# Mutating an antibody Fv against a sulfur transfer protein

The target is a Methanomicrobiales sulfur transfer protein involved in thiamine biosynthesis.

Target sequence (residues unprefixed): MHPARPVPHKVMKILLPDKSCRDAGPGPVTVDALLAKLGFDPVDVIVSRNGTLVTEDAVVGNDDEIRIIRIAHGG

Starting Fv (heavy chain H: and light chain L:, each numbered sequentially): VH: QVQLVQSGAELKKPGSSVKVSCKASGYTIYKALINWVKQAPGQGLEWIGRIRPSKGILHYNQDFKDKATLTVDKSTNTAYMELSSLRSEDTAVYYCARMGPTIFFDWGQGTLVTVSS VL: DIQMTQSPSTLSASVGDRVTITCKASENNPLRDSWYQQKPGKAPKLLIYGESLRFTGVPSRFSGSGSGTDFTLTISSLQPDDFATYYCGQDYKNTYTFGQGTKVEVK

Predicted complex (target, then binder):
Amino acid sequence: MHPARPVPHKVMKILLPDKSCRDAGPGPVTVDALLAKLGFDPVDVIVSRNGTLVTEDAVVGNDDEIRIIRIAHGG
Amino acid sequence: QVQLVQSGAELKKPGSSVKVSCKASGYTIYKALINWVKQAPGQGLEWIGRIRPSKGILHYNQDFKDKATLTVDKSTNTAYMELSSLRSEDTAVYYCARMGPTIFFDWGQGTLVTVSS
Amino acid sequence: DIQMTQSPSTLSASVGDRVTITCKASENNPLRDSWYQQKPGKAPKLLIYGESLRFTGVPSRFSGSGSGTDFTLTISSLQPDDFATYYCGQDYKNTYTFGQGTKVEVK
């Protein structure tokens, strides 16, 4: 007997630099706001939305797959 | 909608100095990493240096350490590059660019500095 | 400091051609290279970081590859909008270095 599966939440899926996966609160939000909530400085990371590199002013939503990659060279 | 808008073209005499401005809109320049790039007529891109005011970071290409001075004015959200002791080989388009440490995301439109007698 | 040697310096091509531009770094660098496109009178634009991380709005005909010291930008089927000058670049030991550029022009 399987329990009823929960209905998927409308939340963003975030792959963090440590390769852990995390749900974030609902979008839409800017990448800048998302990074601030997660404690990342935009200068130290690059962000992909659905496999495409985006800047901090891009807007991301609940259907997006977000990947944050830390770059710690210089600056 | 991030934008970097640079000051207009400059015509300067040898031996003088020039200060190129790079005003940001859509983000806070004090928290950013701003780079400057030279492109002489018909030539490629040459990195001048970078400034990250919030961390006190200031790095220069060795070839420019006695030529260029990079600053940021937090109150006007503007980065500056001053070129001193201008010579004819300083004639170029100069770009400011916002980036993370490895990627130039946004570029200003460029500022032509012409040095001639 | 690192040297970035781009080849060829100039490339004549027709619409539909597969275009390959190479960049060789003088030092092995764990960071990936970036590729930029520049048209006359305009600022450069970011195309790609590393192998396949295209900047938003960049068509899928652009791809990168490479490891260690050898990096390649490929345009799988050249379009009229792709005639431009291309630069590679790398950050290494607190300095940034561009390749000398590759002009892709009409055959």

All structures and outcomes are computed, not measured, with each effect obtained by comparing predicted interfaces.

## Candidate 1

One would expect the H:R98L/L:F55L variant to bind far more weakly than the starting design. H:R98 forms a salt bridge with E56, and L:F55 rests against target L53, V54 and T55. The variant cannot be placed reliably on the target, perhaps because the leucines supply neither the charge nor the aromatic surface.

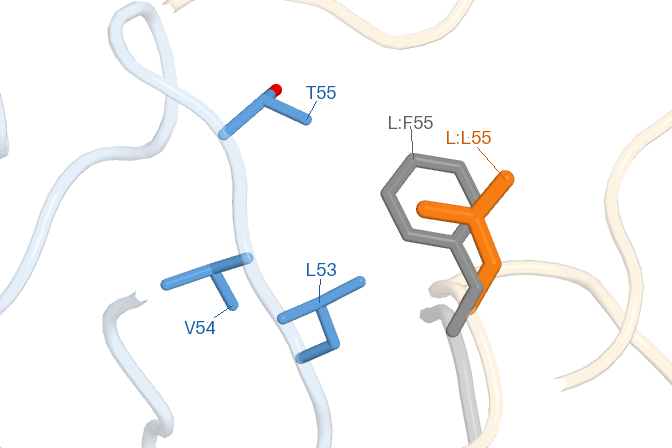
L:F55L beside target L53, V54 and T55, with the old side chain gray, the new one orange and target residues blue. Only one of the repeated predictions is pictured each time, with dashes for its possible hydrogen bonds; only those that persist from model to model count as bonds in the text.

## Candidate 2

Introducing H:K31S/H:F105Y/L:R54G decreases predicted affinity. Beforehand, H:K31 grazes D41 and V43, H:F105 lies against T55, and L:R54 shares a backbone hydrogen bond with target L53. Glycine might loosen that backbone, but the variant's placement is too uncertain to tell.

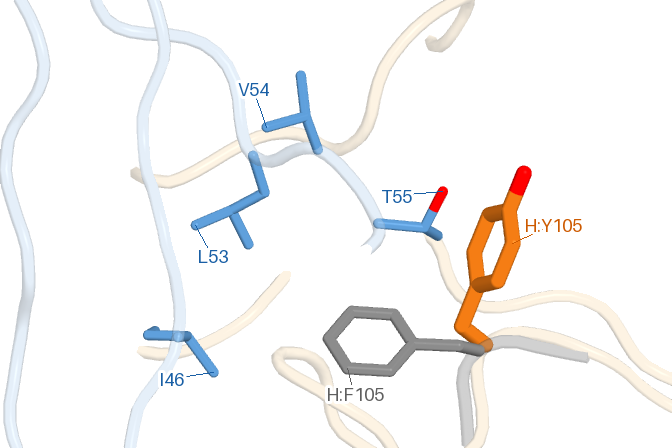
H:F105Y near target I46, L53, V54 and T55.

## Candidate 3

In silico, H:I57T/H:P101R should leave affinity about the same. Neither residue at H:57 touches the target consistently. Arginine at H:101 keeps proline's contact with V43 and adds a backbone hydrogen bond to it, but loses I71, possibly an even trade. The starting design remains the running best.

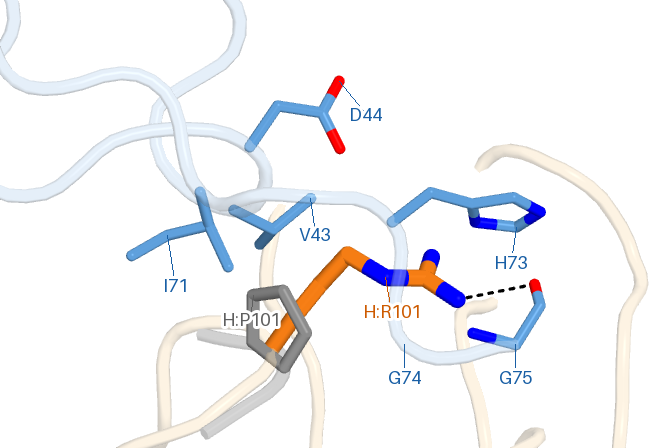
H:P101R with target V43, D44, I71 and H73.

## Candidate 4

For H:R52H/H:P101M/L:F55V, the prediction is a large impairment. The mutations replace the arginine bridging D41 and D44, the proline touching V43 and I71, and the ring covering target L53 to T55. No dependable binding arrangement emerges. Histidine, shorter and mostly neutral, is plausibly a poor partner for two aspartates.

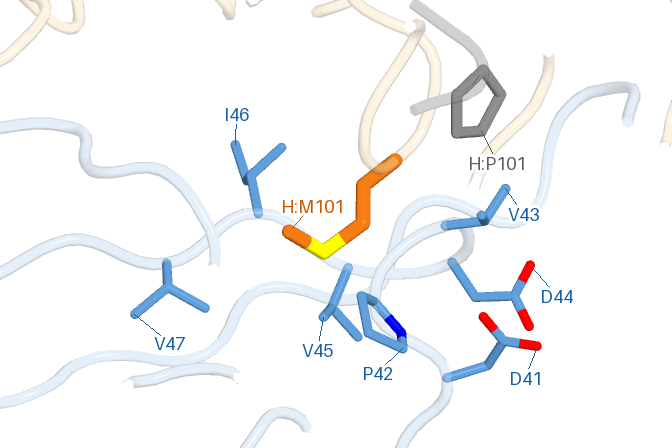
H:P101M, laid onto the earlier pose, beside target D41 to V47.

## Candidate 5

Under H:P101N/H:T102V, the interface is predicted to become stronger. Whereas proline touches V43 and I71, H:N101 contacts P42, T55 and E56 and hydrogen-bonds to the backbone of V54 and E56. H:V102 exchanges threonine's marginal contact with I71 for packing against target L53 and T55.

An amide suits exposed backbone and valine suits a nonpolar surface, so either may contribute. Both are carried forward.

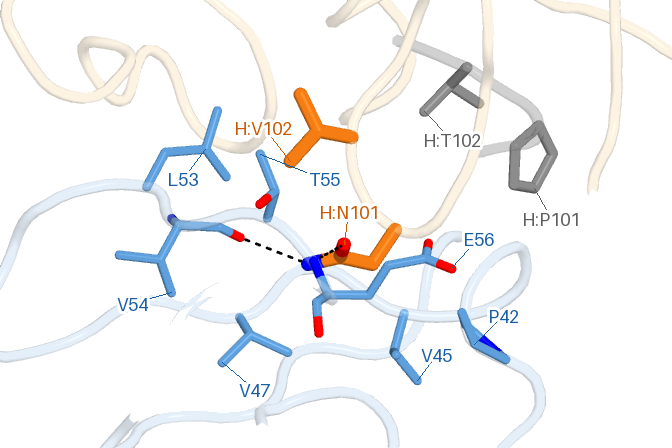
H:P101N/H:T102V near target P42 and L53 to E56, with the old binder laid onto the new pose.

## Candidate 6

The thing to know about H:G100K/L:L31D is that it greatly strengthens the modelled interaction. Glycine only skims P42, V43 and E56, whereas H:K100 forms a salt bridge with E56 and hydrogen-bonds to the backbone of P42 and V45. L:D31 settles against I71, replacing leucine's faint contacts with I46, I69 and R70.

The binder also shifts: H:R52 gains a salt bridge with D44, and H:N101 trades its bond to V54 for a backbone bond with V43. The benefit may owe as much to this repositioning as to either side chain. Both mutations enter the running best.

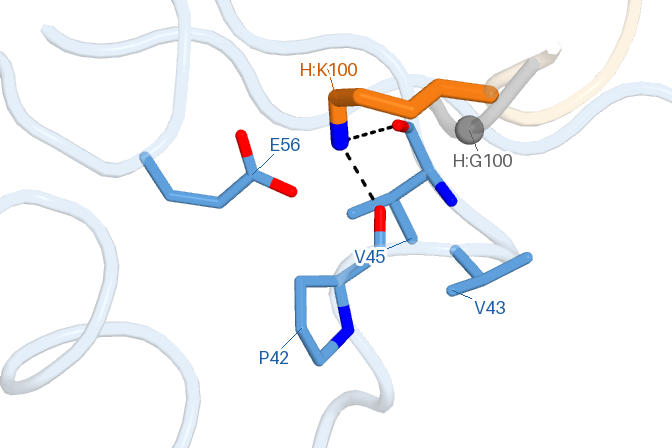
H:G100K among target P42, V43, V45 and E56, with the old binder laid onto the new pose.

## Candidate 7

One would expect H:A32H/H:R52Y/L:D91T to bind much more weakly than the running best. H:Y52 still touches V43 but loses the salt bridges to D41 and D44, while L:T91 still touches H73 but loses the hydrogen bond. H:32 remains peripheral. The missing polar contacts probably outweigh a new bridge from H:K55 to D41.

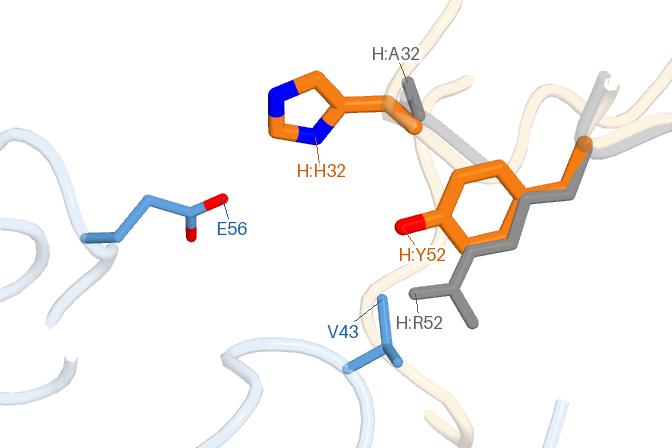
H:R52Y/H:A32H near target V43 and E56, with the old binder laid onto the new pose.

## Candidate 8

Introducing H:N101F/L:D31I sharply decreases computed affinity. In the running best, H:N101 hydrogen-bonds to the backbone of D44 and I71, linking two stretches of the target. Phenylalanine retains contact with I46, R70 and I71 but cannot make those bonds, suggesting that packing alone is insufficient. Meanwhile, L:31 switches from I71 to H73, and neighbouring L:R32 releases I71 and A72.

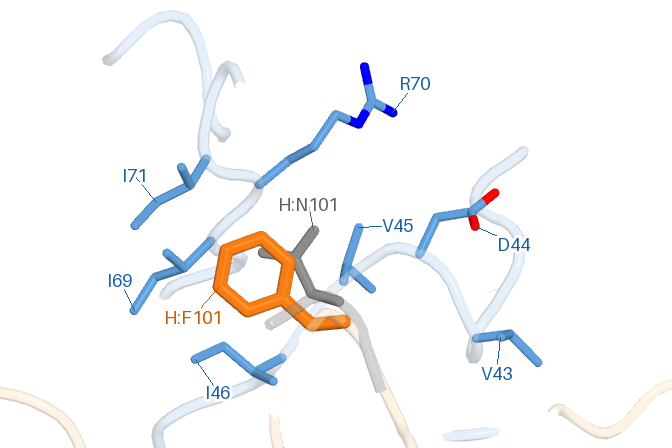
H:N101F with target V43 to I46 and I69 to I71.

## Candidate 9

In silico, H:A32L/H:K100L/L:Y49H should raise affinity. H:L100 gives up lysine's salt bridge and hydrogen bonds to lie against V43 and T55. H:L32 makes no persistent contact, and L:H49 touches I46 as tyrosine does.

Elsewhere, H:L33 gains V43 and G75, and H:R50 hydrogen-bonds to the backbone of G74. Nonpolar packing and this hold on the target's C-terminal tail may repay the lost polar contacts. All three mutations are carried forward.

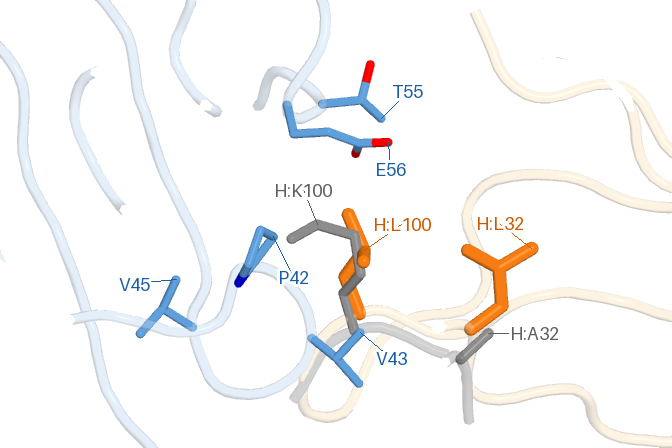
H:K100L/H:A32L with target P42, V43, V45, T55 and E56.

## Candidate 10

For H:L100F/H:I103W/L:H49N, the forecast is a severe impairment. H:L100 fits against V43 and T55, H:I103 against target I46 and L53, and L:H49 against I46. Two bulky aromatics may overcrowd this surface, although no trustworthy pose is available to confirm it.

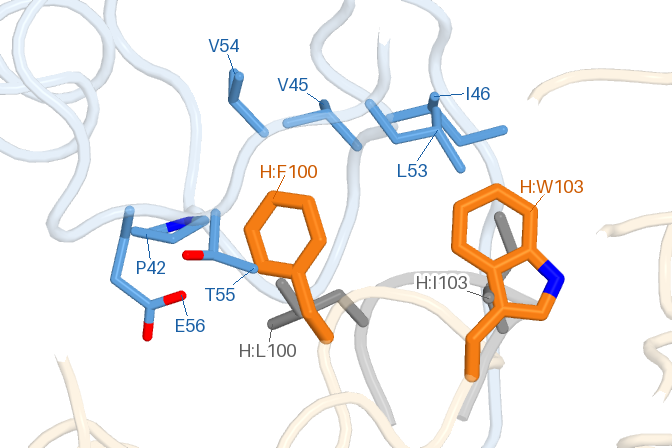
H:L100F/H:I103W near target P42, V45, I46 and L53 to E56.

## Candidate 11

Under H:L100K/H:N101L, the modelled interface becomes weaker. Lysine recovers its bonds to P42, V45 and E56, but H:L101 loses asparagine's bonds to D44 and I71, and H:L33 and H:R50 release the tail. Since leucine and asparagine are similar in size, any cost at H:101 probably reflects lost polarity.

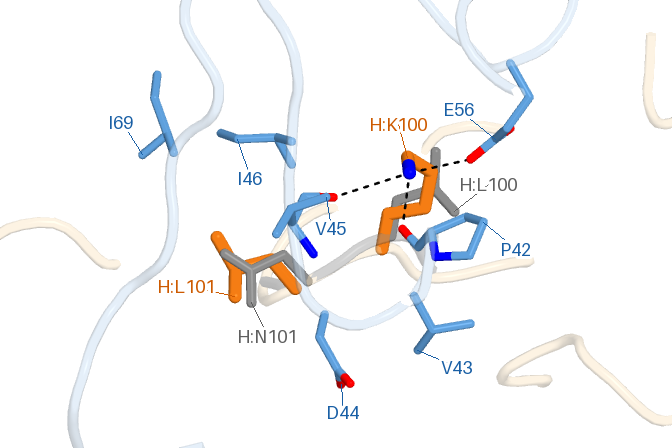
H:N101L/H:L100K beside target P42 to I46 and E56.

## Candidate 12

The main point about H:R50E/H:R52F is that it greatly weakens the predicted interaction. H:E50 hydrogen-bonds to H73 instead of G74. H:F52 keeps V43 but forfeits the bridges to D41 and D44 and the bond to G75. Removing two positive charges and adding a negative one probably suits this acidic region poorly.

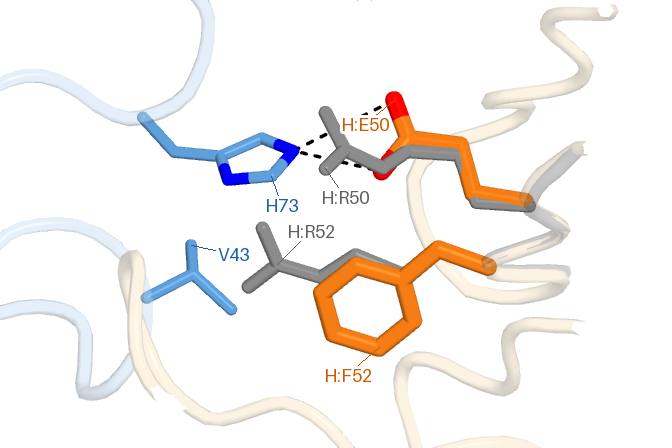
H:R52F/H:R50E near target V43 and H73, with the old binder laid onto the new pose.

## Candidate 13

One would expect H:R52K/L:L53Y to bind more weakly than the running best. Despite its charge, H:K52 retains only the V43 contact. H:K55 takes over the bridges to D41 and D44, but bonds to the tail disappear, hinting that arginine's reach and geometry matter. L:Y53 extends from target L53 to S48 and I69 without rescuing the candidate.

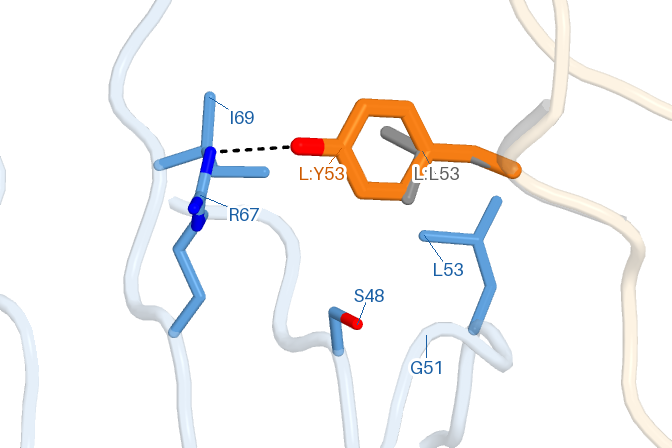
L:L53Y with target S48, G51, L53, R67 and I69.

## Candidate 14

Introducing H:R98L/L:R54W steeply decreases predicted affinity. H:R98 pairs with E56, and L:R54 bonds through its backbone to target L53. As in candidate 1, which shares H:R98L, no reliable complex results. This implicates the E56 salt bridge, though neither candidate isolates it.

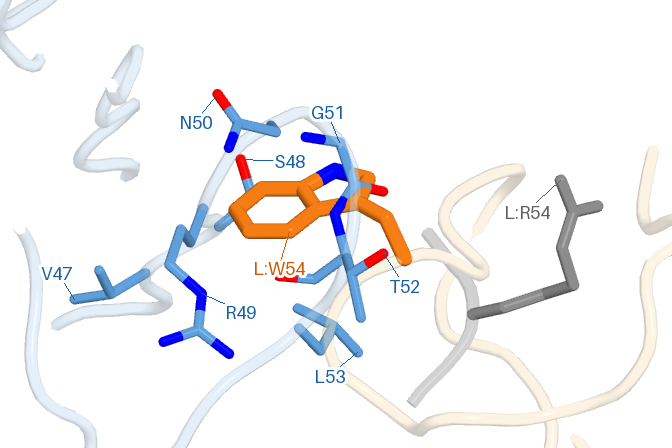
L:R54W, laid onto the earlier pose, beside target V47 to L53.

## Candidate 15

In silico, H:R52V/H:N101W should lower affinity greatly. H:V52 loses both salt bridges and scarcely reaches V43. H:W101 touches I71 and H73 and bonds to the V43 backbone, but lacks asparagine's bonds to D44 and I71. Two polar anchors appear to fail together.

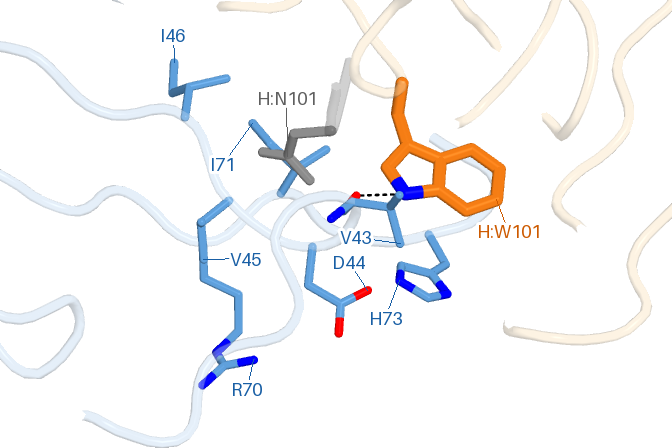
H:N101W among target V43 to I46, R70, I71 and H73.

## Candidate 16

For L:L53H/L:R54W, the computed outcome is an impairment. L:H53 preserves the packing against target L53, and L:W54 preserves the backbone bond to it. H:F105 replaces H:I103 against that same residue. These small contact changes do not explain the decline.

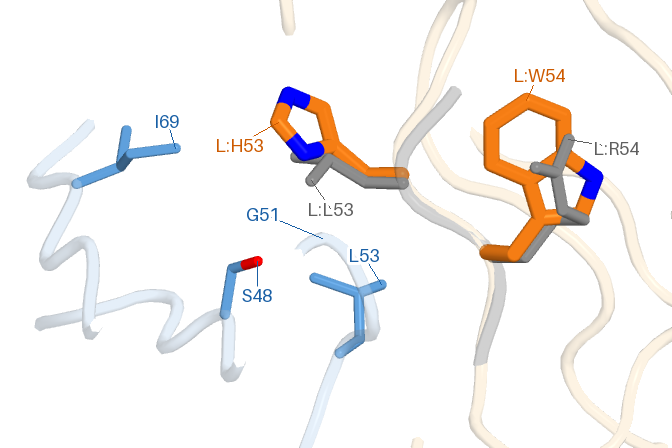
L:L53H/L:R54W near target S48, G51, L53 and I69.

## Candidate 17

Under H:R50G/L:L53F/L:F55W, the interface is expected to become weaker. Both larger side chains keep target L53, with L:F53 adding S48 and I69, and L:W55 adding V54 and T55. However, H:G50 abandons G74, while H:L33, H:R52 and H:I57 all lose G75. Releasing the tail seems to cost more than the added packing returns.

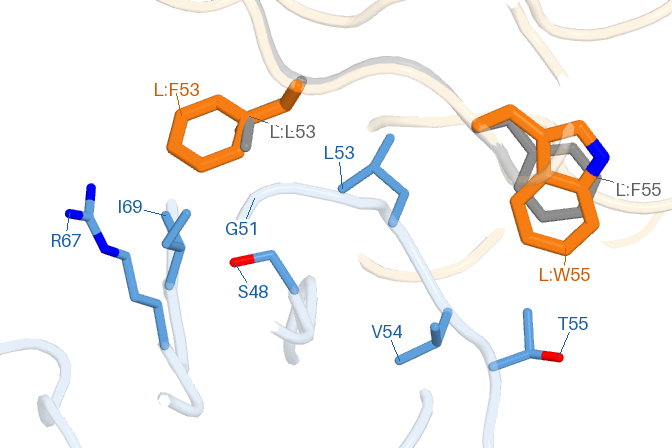
L:L53F/L:F55W with target S48, L53 to T55 and I69.

## The best design and what the predictions favor

Candidate 9 is the overall best and is predicted to bind far more tightly than the start. It carries H:A32L/H:G100L/H:P101N/H:T102V/L:L31D/L:Y49H.

Final sequence: VH: QVQLVQSGAELKKPGSSVKVSCKASGYTIYKLLINWVKQAPGQGLEWIGRIRPSKGILHYNQDFKDKATLTVDKSTNTAYMELSSLRSEDTAVYYCARMLNVIFFDWGQGTLVTVSS VL: DIQMTQSPSTLSASVGDRVTITCKASENNPDRDSWYQQKPGKAPKLLIHGESLRFTGVPSRFSGSGSGTDFTLTISSLQPDDFATYYCGQDYKNTYTFGQGTKVEVK

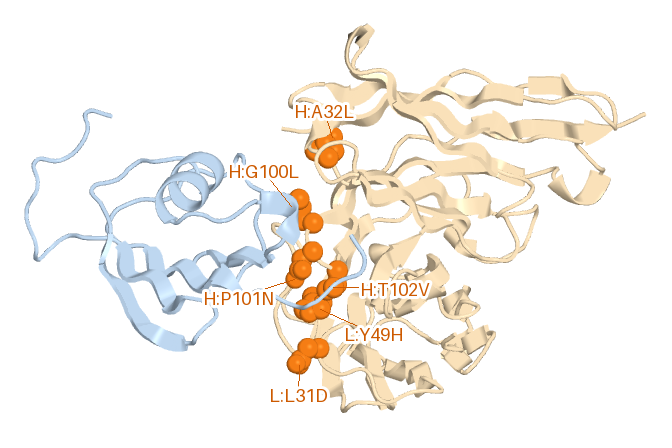
The final complex, with the target pale blue, the binder pale orange and side chains that differ from the start as orange spheres.

Because every candidate combines mutations, preferences at individual positions remain inferences. The predictions favor arginines facing the target's acidic residues, with H:R52 at D41 and D44 and H:R98 at E56. At H:101 they favor asparagine, whose compact amide reaches the backbone of D44 and I71. Around it, the aliphatic H:L100, H:V102 and H:I103 cover target V43, T55, I71, I46 and L53, although lysine is also accommodated at H:100.

They also favor holding the tail, G74 and G75, through H:L33, H:R50, H:R52 and L:D91, while L:R54 and L:T56 pair with the backbone of target L53. They disfavor replacing those heavy-chain arginines, exchanging H:N101 for a hydrophobic residue, crowding H:100 and H:103 with aromatics together, and relying on larger rings at L:53 to L:55 to make up for lost polar contacts.